Target, an HPt domain-containing protein: MNELKYDIKKIVEFLGGGIDETIIASLIGIFVSSVNDEFPAFAEAVAADDRSAIHKIGHKLKGSSANLGFEYFRKLCEDLEQHARNDLDFDYKAAFEQLGTEKQSIEEWFDSVKADYGL

Starting minibinder: FSFRKRLERAAAKGESLDEAIQDMKEEYDEAIERVEAGGEDGAEMAKKLTEKKDSDVKQAEEFKAKNQ

Computed backbone of the complex, before any changes:
Amino acid sequence: MNELKYDIKKIVEFLGGGIDETIIASLIGIFVSSVNDEFPAFAEAVAADDRSAIHKIGHKLKGSSANLGFEYFRKLCEDLEQHARNDLDFDYKAAFEQLGTEKQSIEEWFDSVKADYGL
Amino acid sequence: FSFRKRLERAAAKGESLDEAIQDMKEEYDEAIERVEAGGEDGAEMAKKLTEKKDSDVKQAEEFKAKNQ
């Protein structure tokens, strides 16, 4: 049996069970929309080396992804956030590129399943 | 809306739409509470999920009115 990279049933389990998959799908849609809304400003902050903005946006998206168990996305946000918070030299552009790849991966997966939940 | 098929099935079986809508609300409230416990960023997600709940409840009530 092949393990899926993303699975709504795993996210239900992450939240302790007992929540309808339809509601979890709505949460994922909210997450995807929030990421899309923030990403232009995040990209601009990274390009400008704006540590304050990187920290704030990274913190927000870390929290959002943590709520749904998107662990790799969360870790990338945490790396960006923590280095920026501490004003450390770090390859912010490379980390942000990895985050963009993970964003696209989540979006493509969600687009493939969302119709099953009326979305 | 997300719960249309669930309500259509309940109506087709003659089951209480009032109970089905109440169950939907309770499931949303549980999810909202768990998400909100995730700190300040959880509050924004909880707010957006509450908006989705309100929209779905409104559509569910409209479905109920049409099925009387």
């Amino acid at each position: 049996m092949n393990e899926l990279k993303y699975d709504i049933k795993k996210i239900v389990e992450f939240l302790g069970g007992g929540i309808d998959e339809t509601i979890i799908a709505s949460l994922i849609g909210i997450f995807v929309s929030s990421v899309n809304d923030e990403f232009p400003a995040f990209a601009e902050a990274v390009a400008a080396d704006d540590r304050s903005a990187i920290h704030k946006i990274g913190h927000k998206l870390k929290g959002s992804s943590a709520n749904l168990g998107f662990e790799y996305f969360r870790k990338l946000c945490e790396d960006l956030e923590q280095h920026a918070r501490n004003d450390l030299d770090f390859d912010y552009k490379a980390a942000f590129e990895q985050l963009g790849t993970e964003k696209q991966s989540i979006e493509e997966w969600f687009d493939s399943v969302k119709a099953d939940y009326g979305l | 809306f997300s719960f249309r098929k669930r309500l259509e099935r309940a109506a087709a079986k003659g089951e209480s739409l009032d109970e089905a809508i109440q169950d939907m609300k309770e499931e949303y409230d549980e999810a909202i509470e768990r998400v909100e416990a995730g700190g300040e960023d959880g509050a924004e997600m909880a707010k957006k999920l509450t908006e989705k709940k309100d929209s779905d409840v409104k559509q569910a009530e409209e479905f109920k009115a049409k099925n009387q």

All structures here were computed rather than measured, and every effect on binding is a prediction drawn from them.

## Trial 1: F3L, E19K

In the starting binder, Phe3 in helix 1 lay against target Thr22 and Ile23, while Glu19 in helix 2 had no consistent contact. Together, F3L and E19K were predicted to be advantageous, and the variant became the current lead. Leu3 kept both contacts and added target Asp20, Lys19 stayed off the interface, and binder Glu40 reached target His59. The contributions of the two substitutions could not be separated.

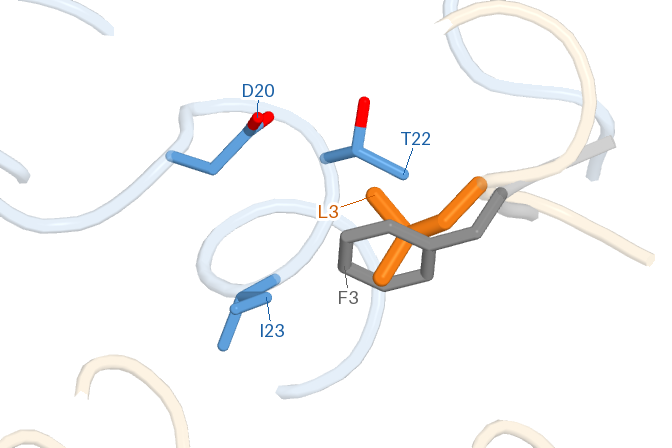
F3L beside target Asp20, Thr22 and Ile23, with the old side chain gray, the new one orange and target residues blue. Here and below, any dashes link polar atoms that lie close in one sampled model; the text goes by what most predictions agree on, which may be fewer bonds.

## Trial 2: R34Y, V35Y

R34Y and V35Y altered helix 2, where Arg34 hydrogen-bonded to the backbone of target Phe14 and Leu15, and Val35 touched target Leu27. Predicted affinity decreased sharply, and the pair was discarded. The variant could not be placed reliably on the target. Two adjacent aromatic rings may have been too bulky, and losing the arginine's hydrogen bonds may also have mattered.

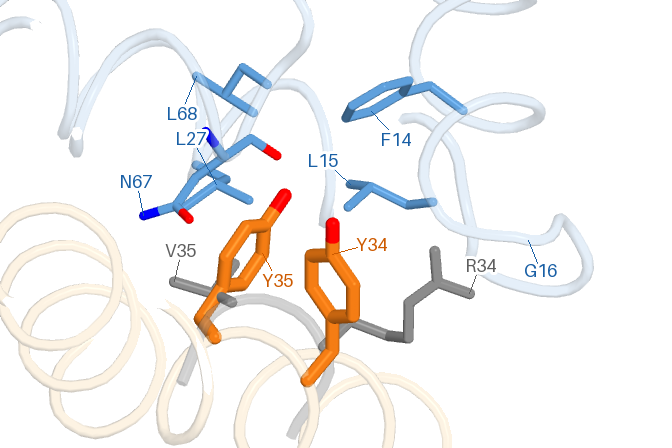
R34Y and V35Y laid onto the earlier pose, with target Phe14, Leu15, Leu27 and Asn67.

## Trial 3: G42Q

G42Q added a side chain in helix 3, where Gly42 only grazed target Asn67. The substitution was predicted to boost binding and was carried forward. Gln42 lay against target Gly63 and Ser64, hydrogen-bonding to the Ser64 side chain and the backbone of Lys60 and Ser64. Binder Asp41 gained hydrogen bonds to target His59 and the Lys60 backbone, and binder Lys48 formed a salt bridge with target Asp37, although binder Glu40 let go of His59. The glutamine amide probably helped by reaching polar groups that glycine could not.

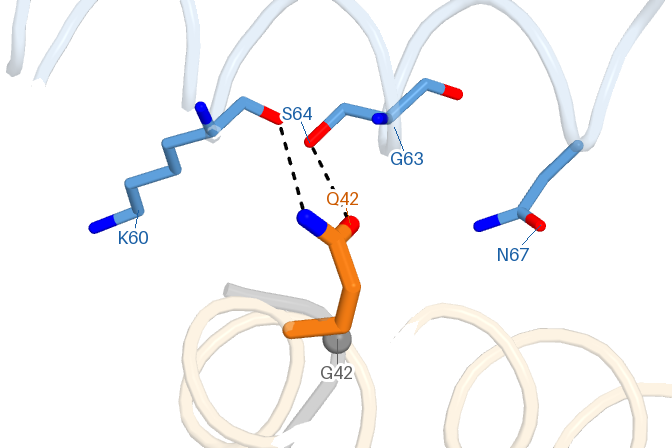
G42Q with target Lys60, Gly63, Ser64 and Asn67, the old binder laid onto the new pose.

## Trial 4: F1M

F1M changed the binder's N-terminal loop, where Phe1 rested on target Asp116 and Tyr117 and hydrogen-bonded through its backbone to target Thr22 and Asp116. Predicted affinity was essentially unchanged, so the current lead stood. Met1 kept only the backbone bond to Asp116, suggesting that the ring's contacts were dispensable.

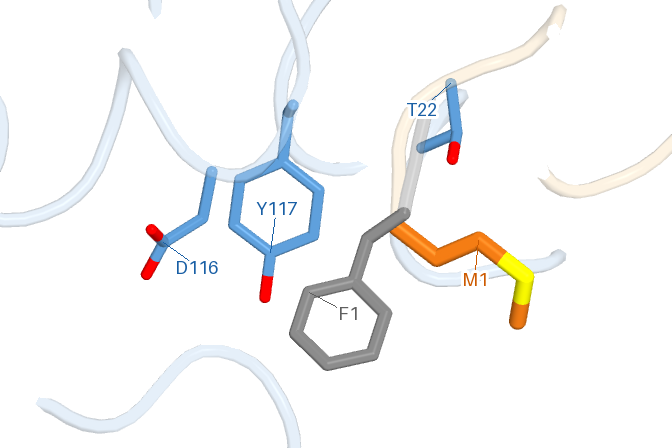
F1M with target Thr22, Asp116 and Tyr117.

## Trial 5: E27D, E30H, A31L, R34S

E27D, E30H, A31L and R34S all fell in helix 2. Glu27 and Glu30 touched target Ile19, Ala31 brushed target Ile19 and Ile23, and Glu27 and Arg34 hydrogen-bonded to the target backbone at Asp20 and Leu15, respectively. Predicted affinity was lower, and the set was dropped.

Asp27 and His30 preserved the earlier contacts, and Leu31 engaged target Ile19, Ile23, Ile24 and Leu27, but Ser34 lost target Leu15. That loss may have outweighed the added hydrophobic contact, though no substitution was isolated.

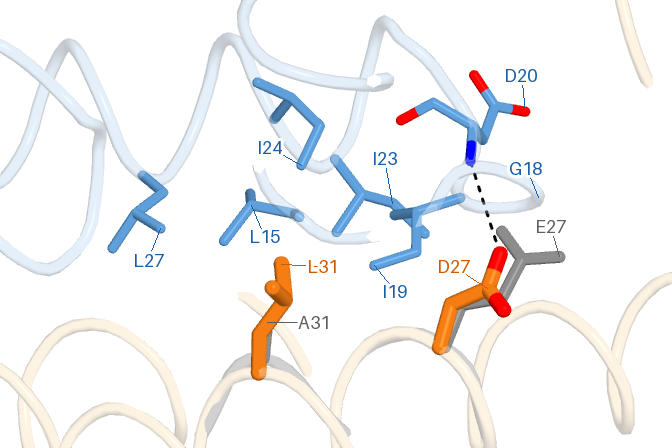
E27D and A31L with target Ile19, Asp20, Ile23, Ile24 and Leu27.

## Trial 6: F1Y

F1Y added a hydroxyl to binder Phe1, which contacted target Thr22, Asp116 and Tyr117. It was predicted to be tolerated, without benefit, and was not adopted. Tyr1 lay against target Glu21 and Tyr117 and lacked both backbone hydrogen bonds, again suggesting a permissive position.

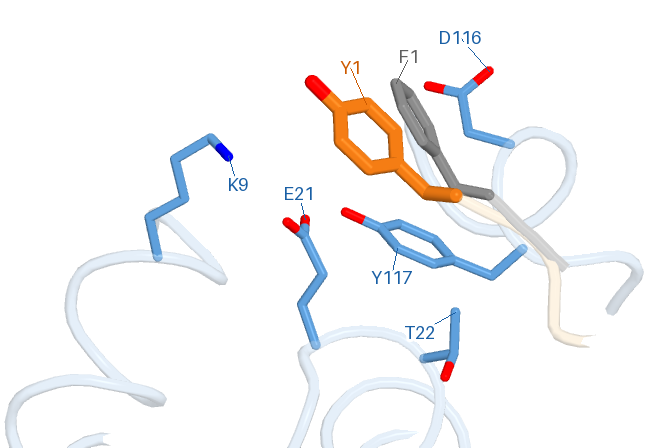
F1Y with target Glu21, Thr22, Asp116 and Tyr117.

## Trial 7: E27F

E27F replaced the helix 2 glutamate that touched target Ile19 and hydrogen-bonded to the Asp20 backbone. The substitution was predicted to be severely damaging and was rejected. Phe27 contacted target Asp20 and Ile23 without that bond, and binder Asp41 lost its bond to the target Lys60 backbone. A rigid, nonpolar ring probably suited the backbone of this target loop less well than a flexible, polar glutamate.

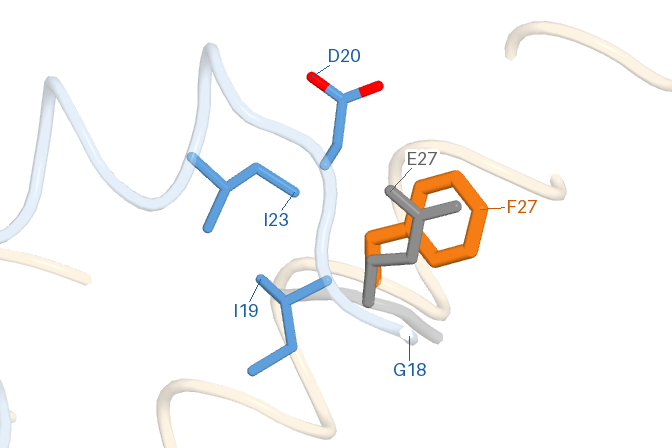
E27F with target Gly18, Ile19, Asp20 and Ile23.

## Trial 8: V35S

V35S put a small polar residue in helix 2, where Val35 met target Leu27. Predicted affinity was much lower, and valine was retained. Ser35 only skimmed target Leu27 and Asn67, and binder Asp41 again lost its bond to the target Lys60 backbone. Together with trial 2, this suggested a site suited to a compact hydrophobic side chain.

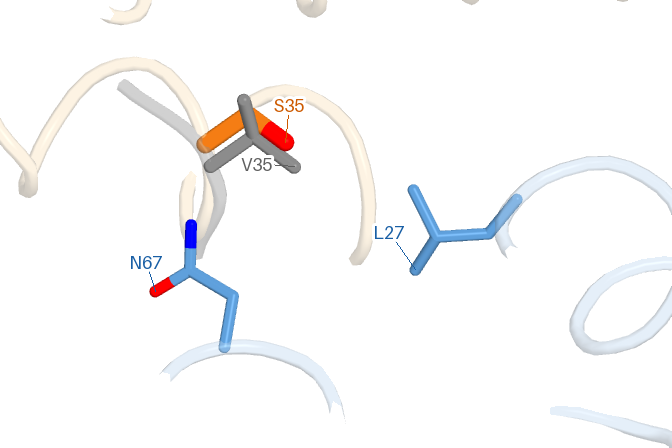
V35S with target Leu27 and Asn67.

## Trial 9: L49V

L49V shortened the helix 3 residue lying against target Leu27 and Ile30. Predicted affinity stayed about level, and the current lead was kept. Val49 held both contacts, and binder Ala31 now reached target Leu27. A smaller hydrophobic side chain apparently served this patch equally well.

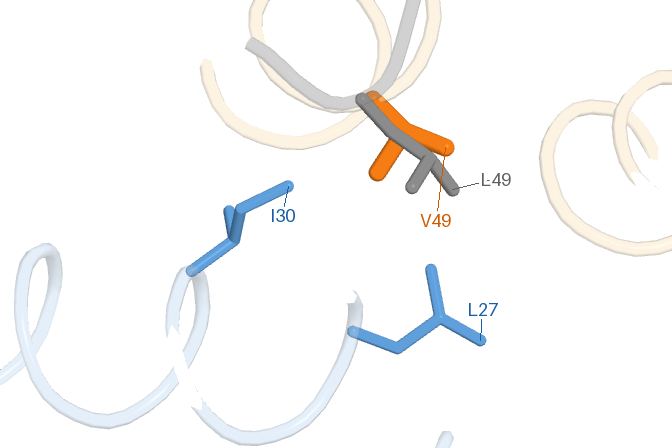
L49V with target Leu27 and Ile30.

## Trial 10: F1M, L49Y

F1M was paired with L49Y. Binder Phe1 had contacted target Thr22, Asp116 and Tyr117, and binder Leu49 had covered target Leu27 and Ile30. Predicted affinity increased, and both substitutions were carried forward.

Met1 touched target Thr22 and kept the backbone bond to Asp116, while Tyr49 retained the leucine's partners. Binder Arg6, Tyr28 and Val35 gained contacts with target Thr22, Leu27 and Asn67, respectively, whereas binder Met45 lost target Phe31 and Ser64. Because F1M alone had been neutral, the gain probably required Tyr49, whose broad ring may have covered the hydrophobic patch more fully.

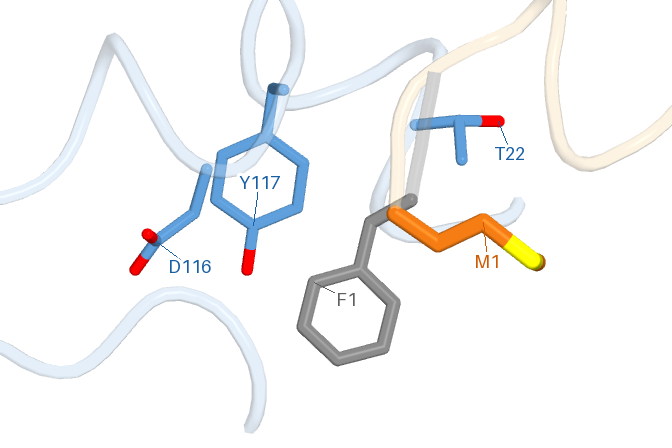
F1M with target Thr22, Asp116 and Tyr117.

## Trial 11: L3F, Y28T, E30D, A31I

L3F in helix 1 accompanied Y28T, E30D and A31I in helix 2. Leu3 had touched target Thr22, Tyr28 target Ile23 and Leu27, and Glu30 target Ile19, while Ala31 made only glancing contacts. The combination was predicted to diminish binding greatly and was discarded.

Ile31 settled against target Ile19 and Leu27, but Phe3 and Asp30 had no consistent partners and Thr28 scarcely reached target Ile23. Binder Met1, Ser2 and Arg6 also lost contacts. As in trial 5, a larger residue at position 31 did not rescue the set, and no single cause could be assigned.

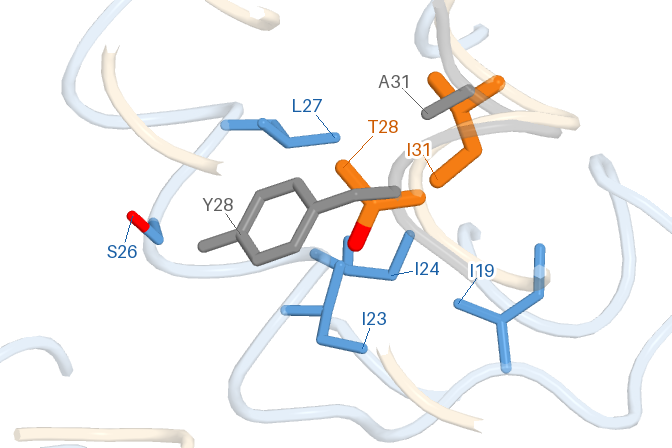
A31I and Y28T with target Ile19, Ile23 and Leu27.

## Trial 12: K52Q

K52Q removed a charge from helix 3, where Lys52 lay along target Ser26 and Ile30. It was predicted to be neutral and was not adopted. Gln52 kept both contacts, and binder Arg6 came to rest against target Thr22. The lysine's charge therefore seemed unnecessary.

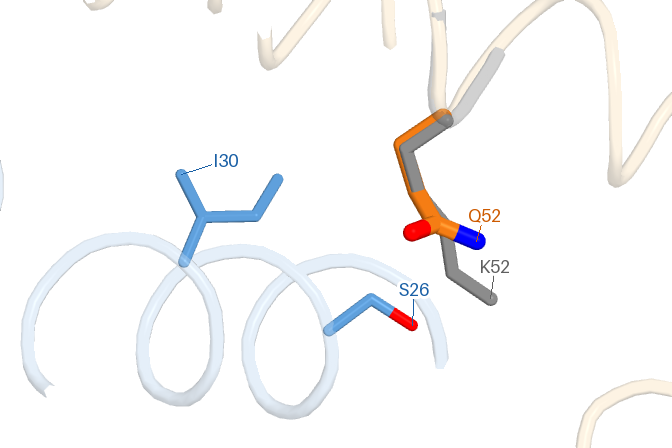
K52Q with target Ser26 and Ile30.

## Trial 13: S2T, Y49D

S2T altered the binder loop residue touching target Tyr117, and Y49D replaced the helix 3 ring covering target Leu27 and Ile30. Predicted affinity decreased steeply, and neither was kept. The binder shifted on the target: Asp49 lost target Ile30, Thr2 made only faint contacts, and binder Met1 and Arg6 lost hydrogen bonds. The cost of placing a carboxylate against hydrophobic side chains was a plausible cause, although Y49D was not tested alone.

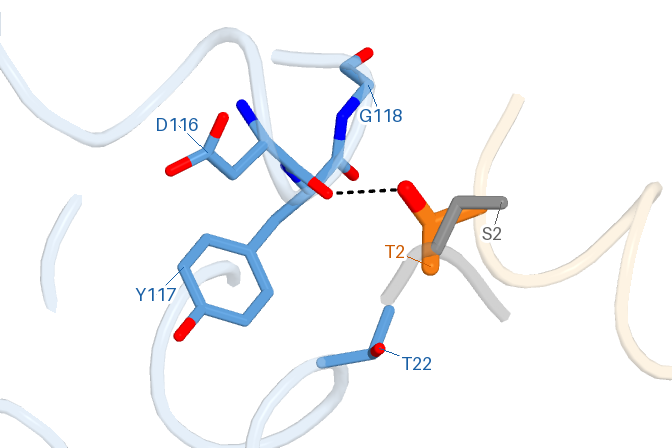
S2T with target Thr22, Asp116, Tyr117 and Gly118.

## Trial 14: K5E, K13A, M24I, K52Q

K5E and K13A changed helix 1 lysines that had no stable target contact. They came with M24I, at a helix 2 residue touching target Ile23, and K52Q, at the lysine beside target Ser26 and Ile30. Predicted affinity was higher, and all four entered the current lead.

Glu5 merely brushed target Asp116, Ala13 remained off the interface, Ile24 drew back from target Ile23, and Gln52 kept only target Ile30. Binder Arg6 settled against target Thr22, while binder Lys48 lost its salt bridge to target Asp37. These contacts did not explain the gain. Since K52Q alone had been neutral, at least one other substitution was probably involved.

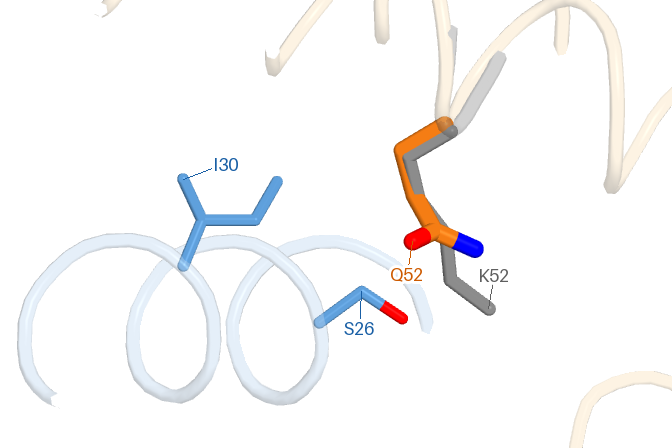
K52Q with target Ser26 and Ile30.

## Trial 15: R34H, V35Y

R34H and V35Y changed the helix 2 residues then touching target Leu15 and Asn67, respectively. The pair was predicted to be highly damaging and was rejected. His34 lost target Leu15, while Tyr35 contacted target Ser64 and Asn67 and hydrogen-bonded to the Ser64 backbone. Binder Asp41 lost its hold on target Lys60, and binder Gln42 its bond to target Asn67. The tyrosine may have crowded this polar network, though its effect could not be separated from the loss of arginine.

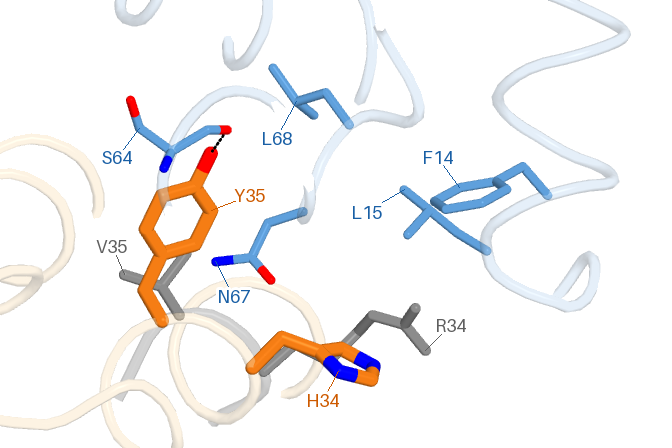
V35Y and R34H with target Leu15, Ser64, Asn67 and Leu68.

## Trial 16: E27V

E27V removed the helix 2 glutamate that lay against target Ile19 and Ile23 and bonded to the Asp20 backbone. It was predicted to diminish binding, and glutamate stayed. Val27 touched both isoleucines but lacked the hydrogen bond, and binder Glu30 lost target Ile19. Hydrophobic contact alone again appeared insufficient at this position.

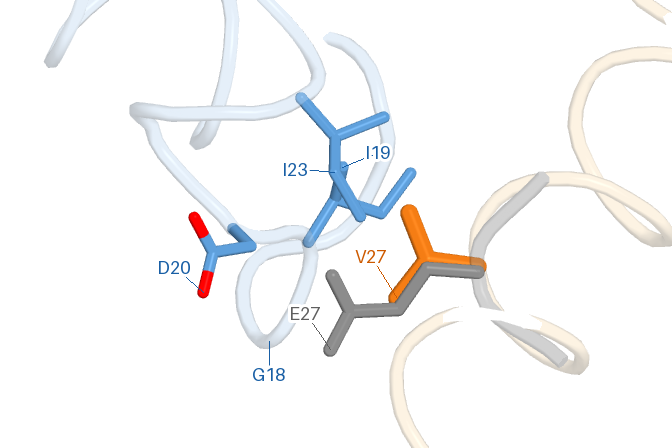
E27V with target Gly18, Ile19, Asp20 and Ile23.

## Trial 17: L3Y, E27R, Y28I, Q42Y

L3Y, E27R, Y28I and Q42Y spanned all three binder helices. Leu3 had grazed target Tyr117, Glu27 had engaged target Ile19, Asp20 and Ile23, and Tyr28 had covered target Ile23 and Leu27. Binder Gln42 had hydrogen-bonded to target Lys60, Ser64 and Asn67. Predicted affinity was far lower, and the current lead stood. No dependable binding arrangement emerged. Replacing the polar anchors at positions 27 and 42 together was a possible reason, but individual effects were unresolved.

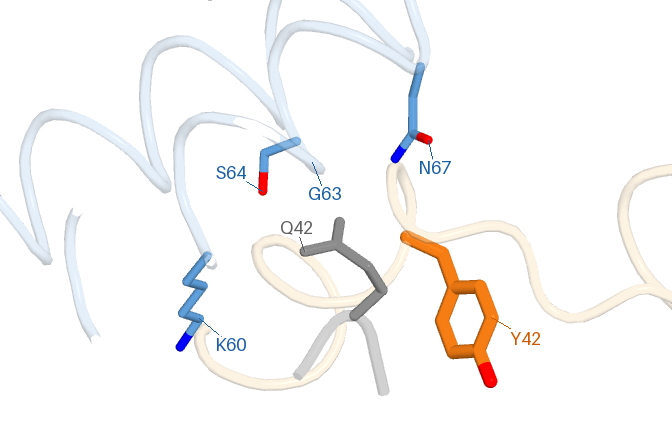
Q42Y laid onto the earlier pose, with target Lys60, Gly63, Ser64 and Asn67.

## Trial 18: S2T, E27H

S2T changed the binder loop residue beside target Tyr117, and E27H the helix 2 residue engaging target Ile19, Asp20 and Ile23. Predicted affinity decreased, and the pair was dropped. Thr2 kept its contact, and His27 touched all three of the glutamate's partners while hydrogen-bonding to the target backbone at Gly18 and Asp20. Binder Arg6 no longer rested on target Thr22. The contacts offered no clear explanation, but hinted that a backbone hydrogen bond was not all that glutamate supplied.

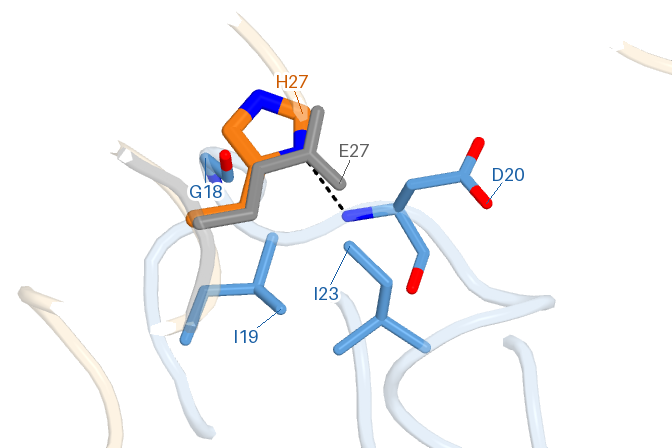
E27H with target Gly18, Ile19, Asp20 and Ile23.

## Final design

The best design arose in trial 14 and carried F1M, F3L, K5E, K13A, E19K, M24I, G42Q, L49Y and K52Q. Its predicted affinity was far higher than that of the starting binder, and its interface was modelled with confidence.

Final sequence: MSLRERLERAAAAGESLDKAIQDIKEEYDEAIERVEAGGEDQAEMAKKYTEQKDSDVKQAEEFKAKNQ

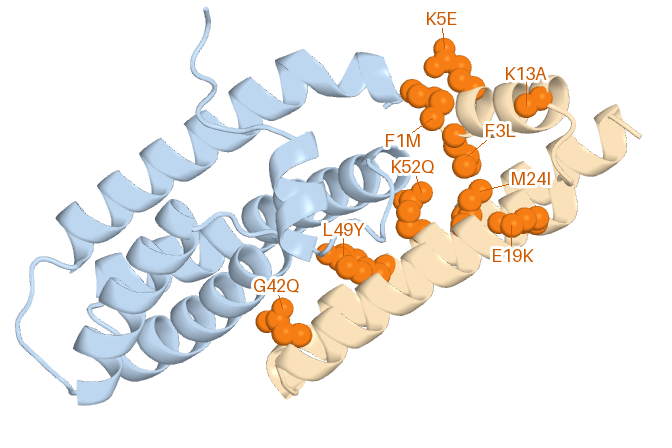
The final complex, with the target pale blue, the binder pale orange and side chains that differ from the start as orange spheres.

The predictions favored a binder that covered the target's hydrophobic Ile19, Ile23, Leu27 and Ile30 and anchored itself with hydrogen bonds on either side. On one side, binder Glu27 bonded to the target Asp20 backbone, and every variant replacing it fared worse. On the other, binder Gln42, the only substitution predicted to help on its own, joined Asp41 in a network with target His59, Lys60, Ser64 and Asn67. Between them, the models favored a compact hydrophobic residue at binder position 35 and an aliphatic or aromatic one at 49, apparently best as tyrosine. Binder Tyr28 and Arg34 also seemed worth keeping, although they were changed only in combinations, while positions 1 and 52 accepted the alternatives tried.

The predictions disfavored nonpolar residues at position 27 and serine at 35 and, on the evidence of combined substitutions, tyrosine at 35 and aspartate at 49. Extra contacts did not improve predicted binding when they came with the loss of these anchoring residues.